Interviewer: What surface does this binder cover?

Designer: It lies along a set of beta strands and neighbouring loops on a calcineurin-like phosphoesterase C-terminal domain-containing protein from Bacteroidales. All structures and binding outcomes here are computational predictions, with no experimental measurement behind them.

Interviewer: The target sequence is: YEHNIGAACGAWSAGHVNRCGAPNGYLVVEVKGDDVKWRYKATGCSPDYQFRLYKPGEFESQKDYVVANIWDWDRTYTVNWYEDGVLKGAMQAFDDEDQDYINMVKGKKTGYHTRHLFRAQPAKGTKSVKVVVKNRFGEVFTKEVKL

The starting design, a 69-residue minibinder, is: MIKLNVNGVEISLPSGENIVYPINMSPYFSPKKLSKKEREKIFKKQLEKDKDTVEYLKKKYKKLPYIPL

How do they meet?

Designer: The binder's first strand pairs with target His3 and Ile5, and its third with target Leu27, Val29 and Val31. A binder loop and helix cover target Trp12, Tyr26 and Thr43. Each variant changes the incumbent, meaning the best binder so far.

Interviewer: Take p.Gly16Ala, p.Tyr21Phe, p.Pro22Leu and p.Phe29Arg. The old residues touch target Gly33, Val29 and Val31, Tyr26, and the Cys9 to Ala11 loop, respectively. What happens?

Designer: Predicted affinity is about unchanged, so the incumbent stays. Ala16 and Phe21 keep the old contacts. Leu22 adds target Val28, while Arg29 only grazes target Trp12. Gains and losses may cancel.

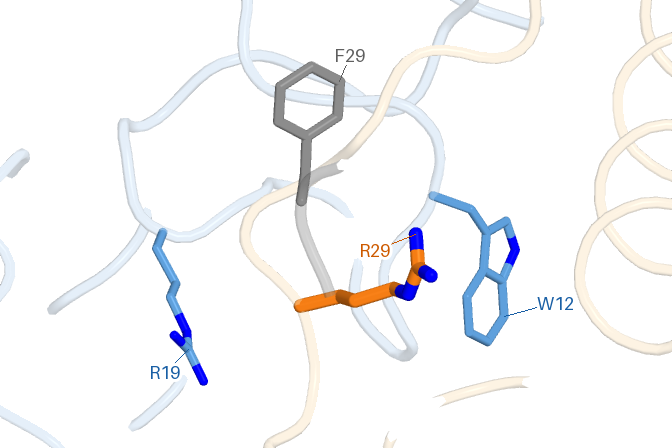
Binder change p.Phe29Arg near target Trp12 and Arg19, with the old binder overlaid on the new pose; the old side chain is gray, the new orange and target residues blue. These views use one predicted model apiece and draw its polar contacts as dashes; the text goes by what most predictions agree on, which may be fewer bonds.

Interviewer: What about p.Ile23Tyr with p.Phe29Met? Ile23, in the third strand, bonds to target Leu27's backbone and packs against Leu27 and Val29; Phe29 covers that target loop.

Designer: The variant comes out behind in the prediction. Tyr23 loses the backbone bond and most of its packing, and Met29 merely brushes target Arg19. Tyrosine may be too bulky there, though either change could be responsible.

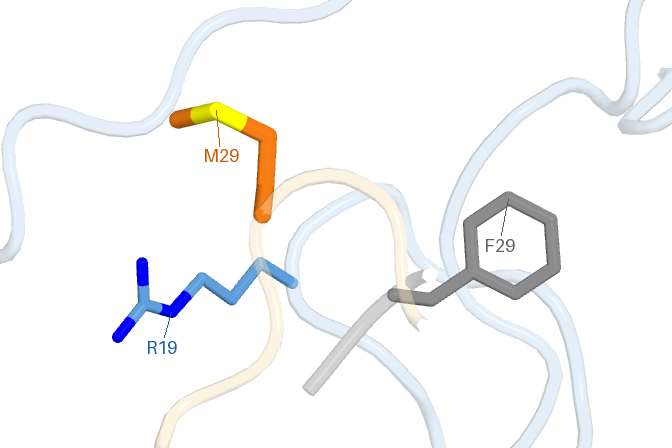
Binder change p.Phe29Met near target Arg19, with the old binder overlaid on the new pose.

Interviewer: And p.Met25Ile with p.Ile42Leu? Loop residue Met25 rests on target Ala11, Tyr26 and Leu27, and helix residue Ile42 on target Trp12.

Designer: They leave predicted affinity level and are not kept. Those contacts survive, and Ile25 adds target Tyr40. Both sites seem to tolerate a similar hydrophobic side chain.

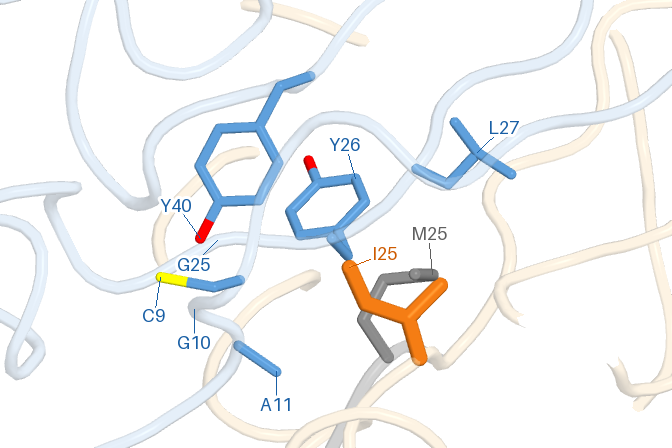
Binder change p.Met25Ile among target Ala11, Tyr26, Leu27 and Tyr40.

Interviewer: Consider p.Leu4Glu with p.Ile23Leu. First-strand Leu4 lies against target His3, Ile5 and Val29, and Ile23 shares that valine.

Designer: Predicted affinity decreases sharply, and the binder has no reliable placement. Burying a charge among largely nonpolar groups is a plausible cause, but leucine also favors strands less than isoleucine does.

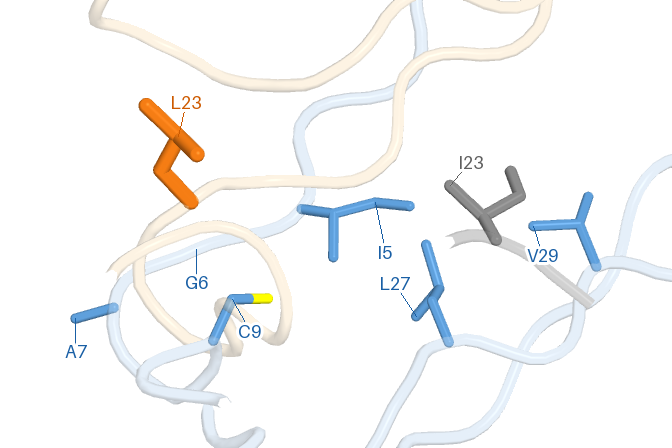
Binder change p.Ile23Leu near target Ile5, Leu27 and Val29, with the variant overlaid on the earlier pose.

Interviewer: How about p.Leu4Phe at that same site, with p.Val20Ala, where the third-strand valine touches target Glu30?

Designer: The prediction is roughly a tie, and the incumbent stands. Phe4 reaches target Val29, Val36 and Trp38, while Ala20 makes little contact and binder Lys3 loses a backbone bond. Position 4 apparently has room for a larger hydrophobic group.

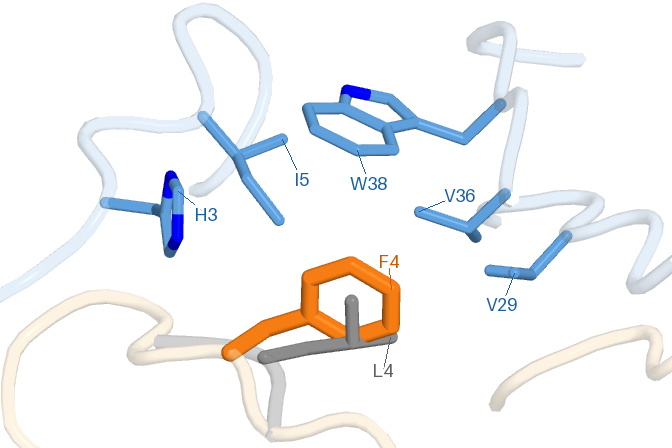
Binder change p.Leu4Phe with target His3, Ile5, Val29, Val36 and Trp38.

Interviewer: Now p.Asn7Phe, p.Met25Val, p.Asp50Leu and p.Tyr61Gln. Asn7 bonds to target Ile5's backbone, and Met25 covers target Ala11, Tyr26 and Leu27. In the helix, Asp50 forms a salt bridge with target Lys41 and hydrogen bonds with Tyr26 and Gly44, while Tyr61 bonds to target Glu30.

Designer: This falls far behind in the prediction, with no dependable pose. Leucine cannot supply Asp50's polar interactions, which makes it a suspect, though the four changes cannot be separated.

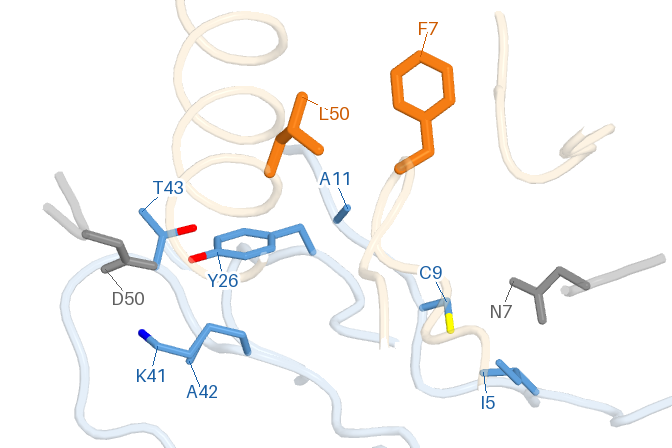
Binder changes p.Asp50Leu and p.Asn7Phe near target Ile5, Tyr26, Lys41 and Thr43, with the variant overlaid on the earlier pose.

Interviewer: What of p.Tyr21Val with p.Pro22Leu? In the third strand, Tyr21 pairs with target Val29 and leans on Val31, while Pro22 touches target Tyr26.

Designer: Predicted affinity increases, and this becomes the incumbent. Val21 keeps the backbone bond, Leu22 spans target Tyr26 and Val28, and binder Ile19 now packs against target Val31. Valine suits strands and proline often distorts them, so pairing may improve. Leu22 also appeared in a tied variant, so it cannot take the credit alone.

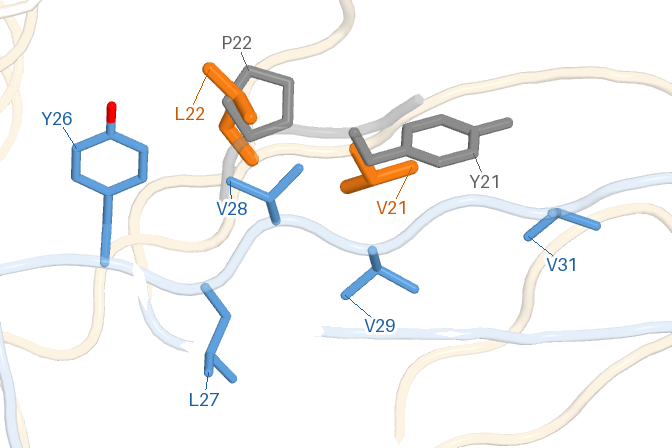
Binder changes p.Tyr21Val and p.Pro22Leu along target Tyr26, Val28, Val29 and Val31.

Interviewer: In the helix, p.Leu47Phe and p.Lys49Tyr replace residues touching target Tyr26 and Thr43, respectively. How do they fare?

Designer: There is a large decrease in predicted affinity. Both rings keep those partners, but binder Ser30 and Leu34 lose target Trp12. The extra bulk may shift the neighbouring loop.

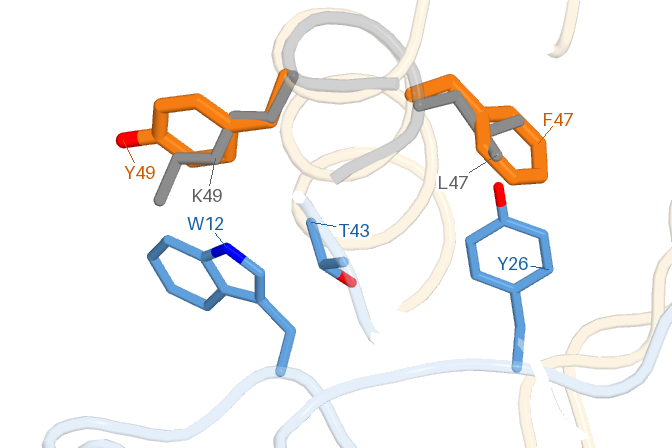
Binder changes p.Lys49Tyr and p.Leu47Phe with target Trp12, Tyr26 and Thr43.

Interviewer: And p.Asn5Trp with p.Pro31Leu? Asn5 pairs with target His3 and Ile5 and touches Asn4; loop residue Pro31 has no steady partner.

Designer: Predicted affinity hardly moves, and neither is retained. Trp5 preserves the pairing and adds packing and a hydrogen bond with target Glu2, while Leu31 stays free. Extra contact need not mean tighter predicted binding.

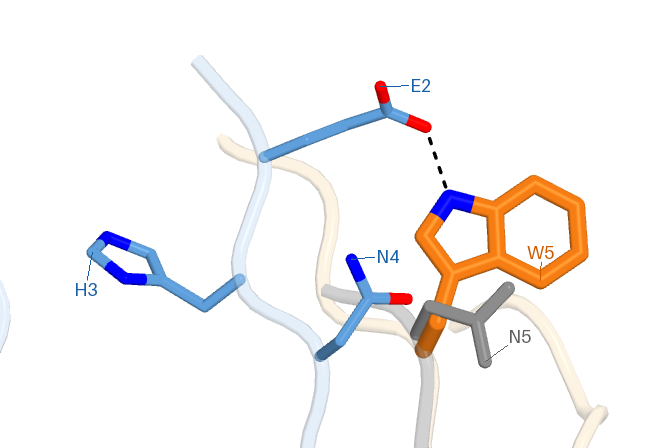
Binder change p.Asn5Trp beside target Glu2, His3 and Asn4.

Interviewer: Take p.Asn18Ser with p.Gln46Val. In the incumbent, third-strand Asn18 bonds to target Gly33's backbone, and helix residue Gln46 to target Thr43 and Ala11's backbone.

Designer: The pair comes out far behind in the prediction. Ser18 only skims target Val31 and Lys32. Val46 packs against target Trp12, Tyr26 and Thr43, but that probably cannot repay the lost hydrogen bonds.

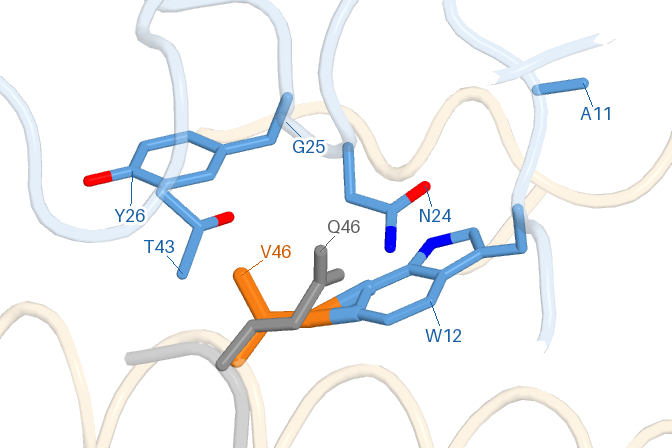
Binder change p.Gln46Val among target Ala11, Trp12, Tyr26 and Thr43.

Interviewer: What if that glutamine undergoes p.Gln46Tyr, alongside p.Phe29Lys? Phe29 now only brushes target Trp12, Asn18 and Arg19.

Designer: Predicted affinity decreases. Lys29 finds no stable partner. Tyr46 bonds to target Thr43 and Gly25's backbone, and touches Ala11 without bonding to it. A rigid ring may fit less well than glutamine, though the lysine could contribute.

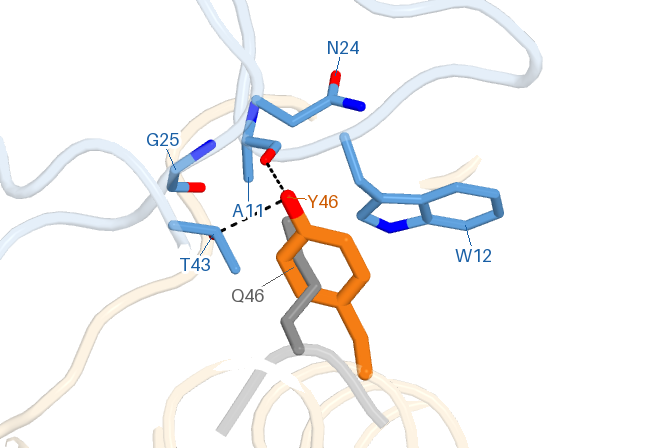
Binder change p.Gln46Tyr among target Ala11, Asn24, Gly25 and Thr43.

Interviewer: Consider p.Ile19Leu, p.Ser26Ala, p.Phe43Tyr and p.Gln46His. Ile19 pairs with target Val31, and loop residue Ser26 touches target Ala11 and Trp12. Helix residue Phe43 meets target Tyr26, and Gln46 bridges target Ala11 and Thr43.

Designer: Here predicted affinity decreases steeply. Leu19 keeps its contacts and His46 still bonds to target Thr43, but the Ala11 bond goes and Ala26 makes little contact. Binder Tyr43 and Leu47 both lose target Tyr26, so disturbed helix packing is a likely contributor.

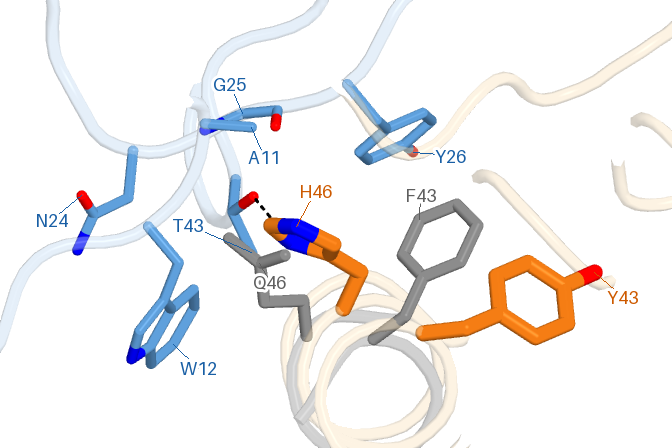
Binder changes p.Gln46His and p.Phe43Tyr near target Ala11, Trp12, Tyr26 and Thr43.

Interviewer: How about p.Val6Leu, p.Glu10Tyr, p.Pro14Trp and p.Ser26Leu? First-strand Val6 touches target Ile5, and second-strand Glu10 sits near the like-charged target Glu2. Loop residue Pro14 grazes target Val31, and Ser26 meets target Ala11 and Trp12.

Designer: It ends up behind in the prediction. Leu6 keeps target Ile5, Leu26 keeps Trp12, and the new rings hardly engage. The charge repulsion disappears, but binder Asn7 loses its backbone bond to target Ile5, perhaps a sign of poorer strand pairing.

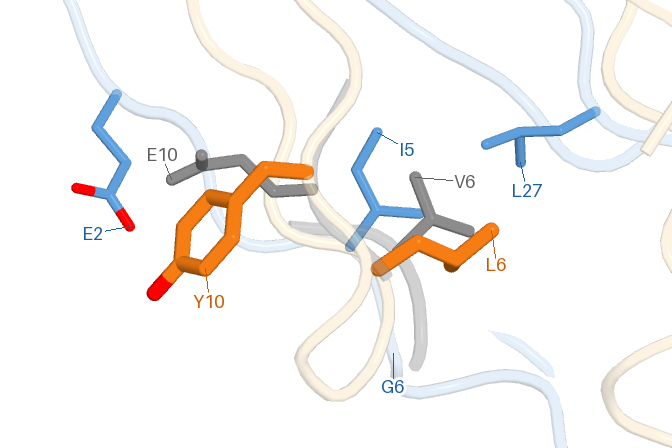
Binder changes p.Val6Leu and p.Glu10Tyr near target Glu2, Ile5 and Leu27.

Interviewer: Now p.Val6Ile, p.Leu13Phe, p.Ser26Ile and p.Pro31Asp. Val6 and Ser26 are as just described, second-strand Leu13 scarcely reaches target Val29 and Val31, and Pro31 is free.

Designer: This comes out ahead in the prediction and becomes the incumbent. Phe13 packs against both target valines and Ile26 against Trp12. Ile6 makes only light contact, and Asp31 nothing steady. Fuller hydrophobic coverage may explain the gain, though no change is isolated.

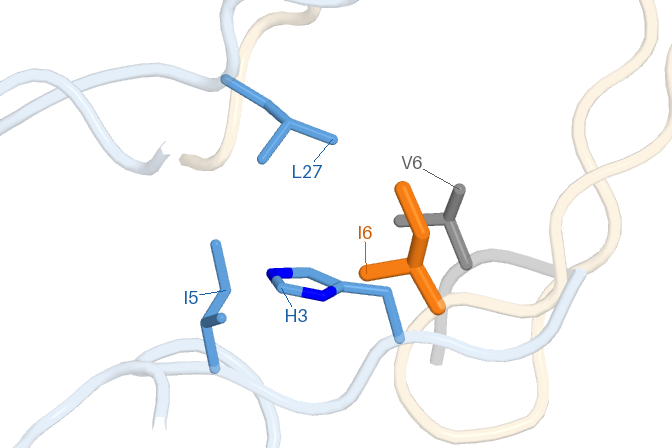
Binder change p.Val6Ile near target His3, Ile5 and Leu27.

Interviewer: What about p.Leu47Phe with p.Lys60Arg? Leu47 rests on target Tyr26, and helix residue Lys60 now forms a salt bridge with target Glu30.

Designer: Predicted affinity decreases greatly. Phe47 still touches the tyrosine, but Arg60 loses the bridge and sits near the positive target Lys32. That repulsion may matter, as may Phe47, which features in both of these large helix setbacks.

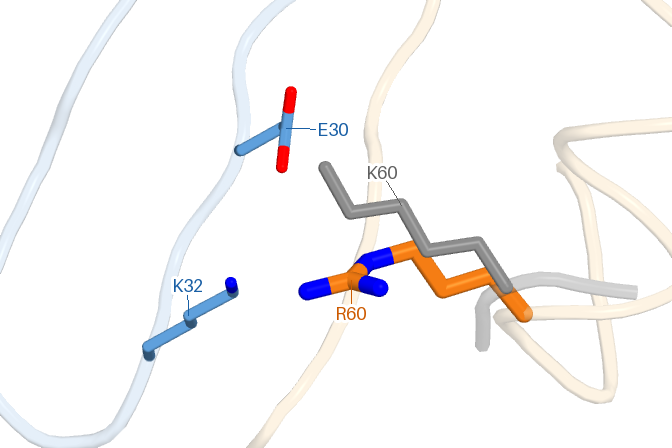
Binder change p.Lys60Arg with target Glu30 and Lys32.

Interviewer: And p.Asn7Lys, p.Phe13Glu, p.Ile19Val and p.Ile23Met? Asn7 now grazes target Ala8, and Phe13 covers target Val29 and Val31. Ile19 pairs with target Val31, while Ile23 holds target Leu27 and Val29.

Designer: The variant trails in the prediction. Lys7 gains target Leu27 and a salt bridge with Asp72, and Val19 keeps its contacts. However, Glu13 leaves both valines and Met23 loses Val29. Uncovering that nonpolar patch probably outweighs the new bridge.

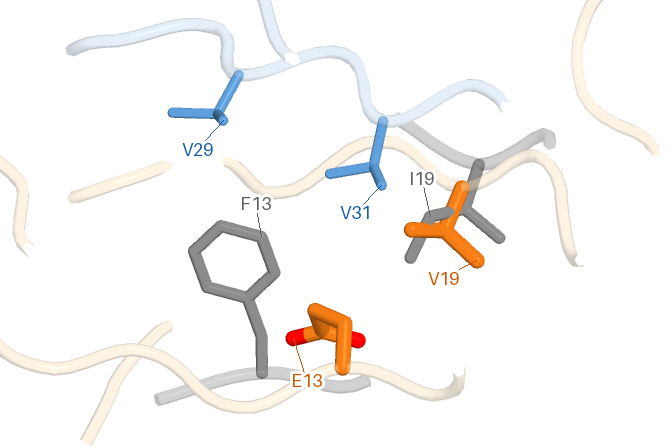
Binder changes p.Ile19Val and p.Phe13Glu beside target Val29 and Val31.

Interviewer: Which design is best overall?

Designer: The one carrying p.Val6Ile, p.Leu13Phe, p.Tyr21Val, p.Pro22Leu, p.Ser26Ile and p.Pro31Asp. It comes out far ahead of the start in the prediction, with a confidently modelled interface.

Its sequence is: MIKLNINGVEISFPSGENIVVLINMIPYFSDKKLSKKEREKIFKKQLEKDKDTVEYLKKKYKKLPYIPL

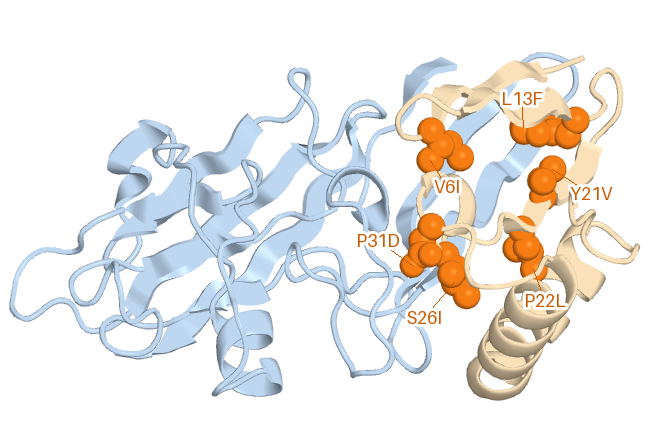
The whole final complex, with the target pale blue, the binder pale orange and side chains that differ from the start as orange spheres.

Interviewer: What does this target want from a binder?

Designer: The predictions favor a strand whose backbone pairs with target Leu27, Val29 and Val31, using the beta-branched binder residues Ile19, Val21 and Ile23. Around it they favor hydrophobic cover: binder Leu4 and Phe13 on the target's valines, Leu22, Phe43 and Leu47 on target Tyr26, and Ile26 and Ile42 on target Trp12.

They also favor keeping the helix's polar residues: binder Asp50 for target Tyr26, Lys41 and Gly44, Lys60 and Tyr61 for target Glu30, and Gln46 beside target Thr43, although that glutamine's hydrogen bonds do not persist in the final model.

They argue against acidic residues at binder positions 4 and 13, phenylalanine at 47, arginine at 60, and the replacements tried at 23 and 46. Each of those came with other changes, so these cautions remain inferences.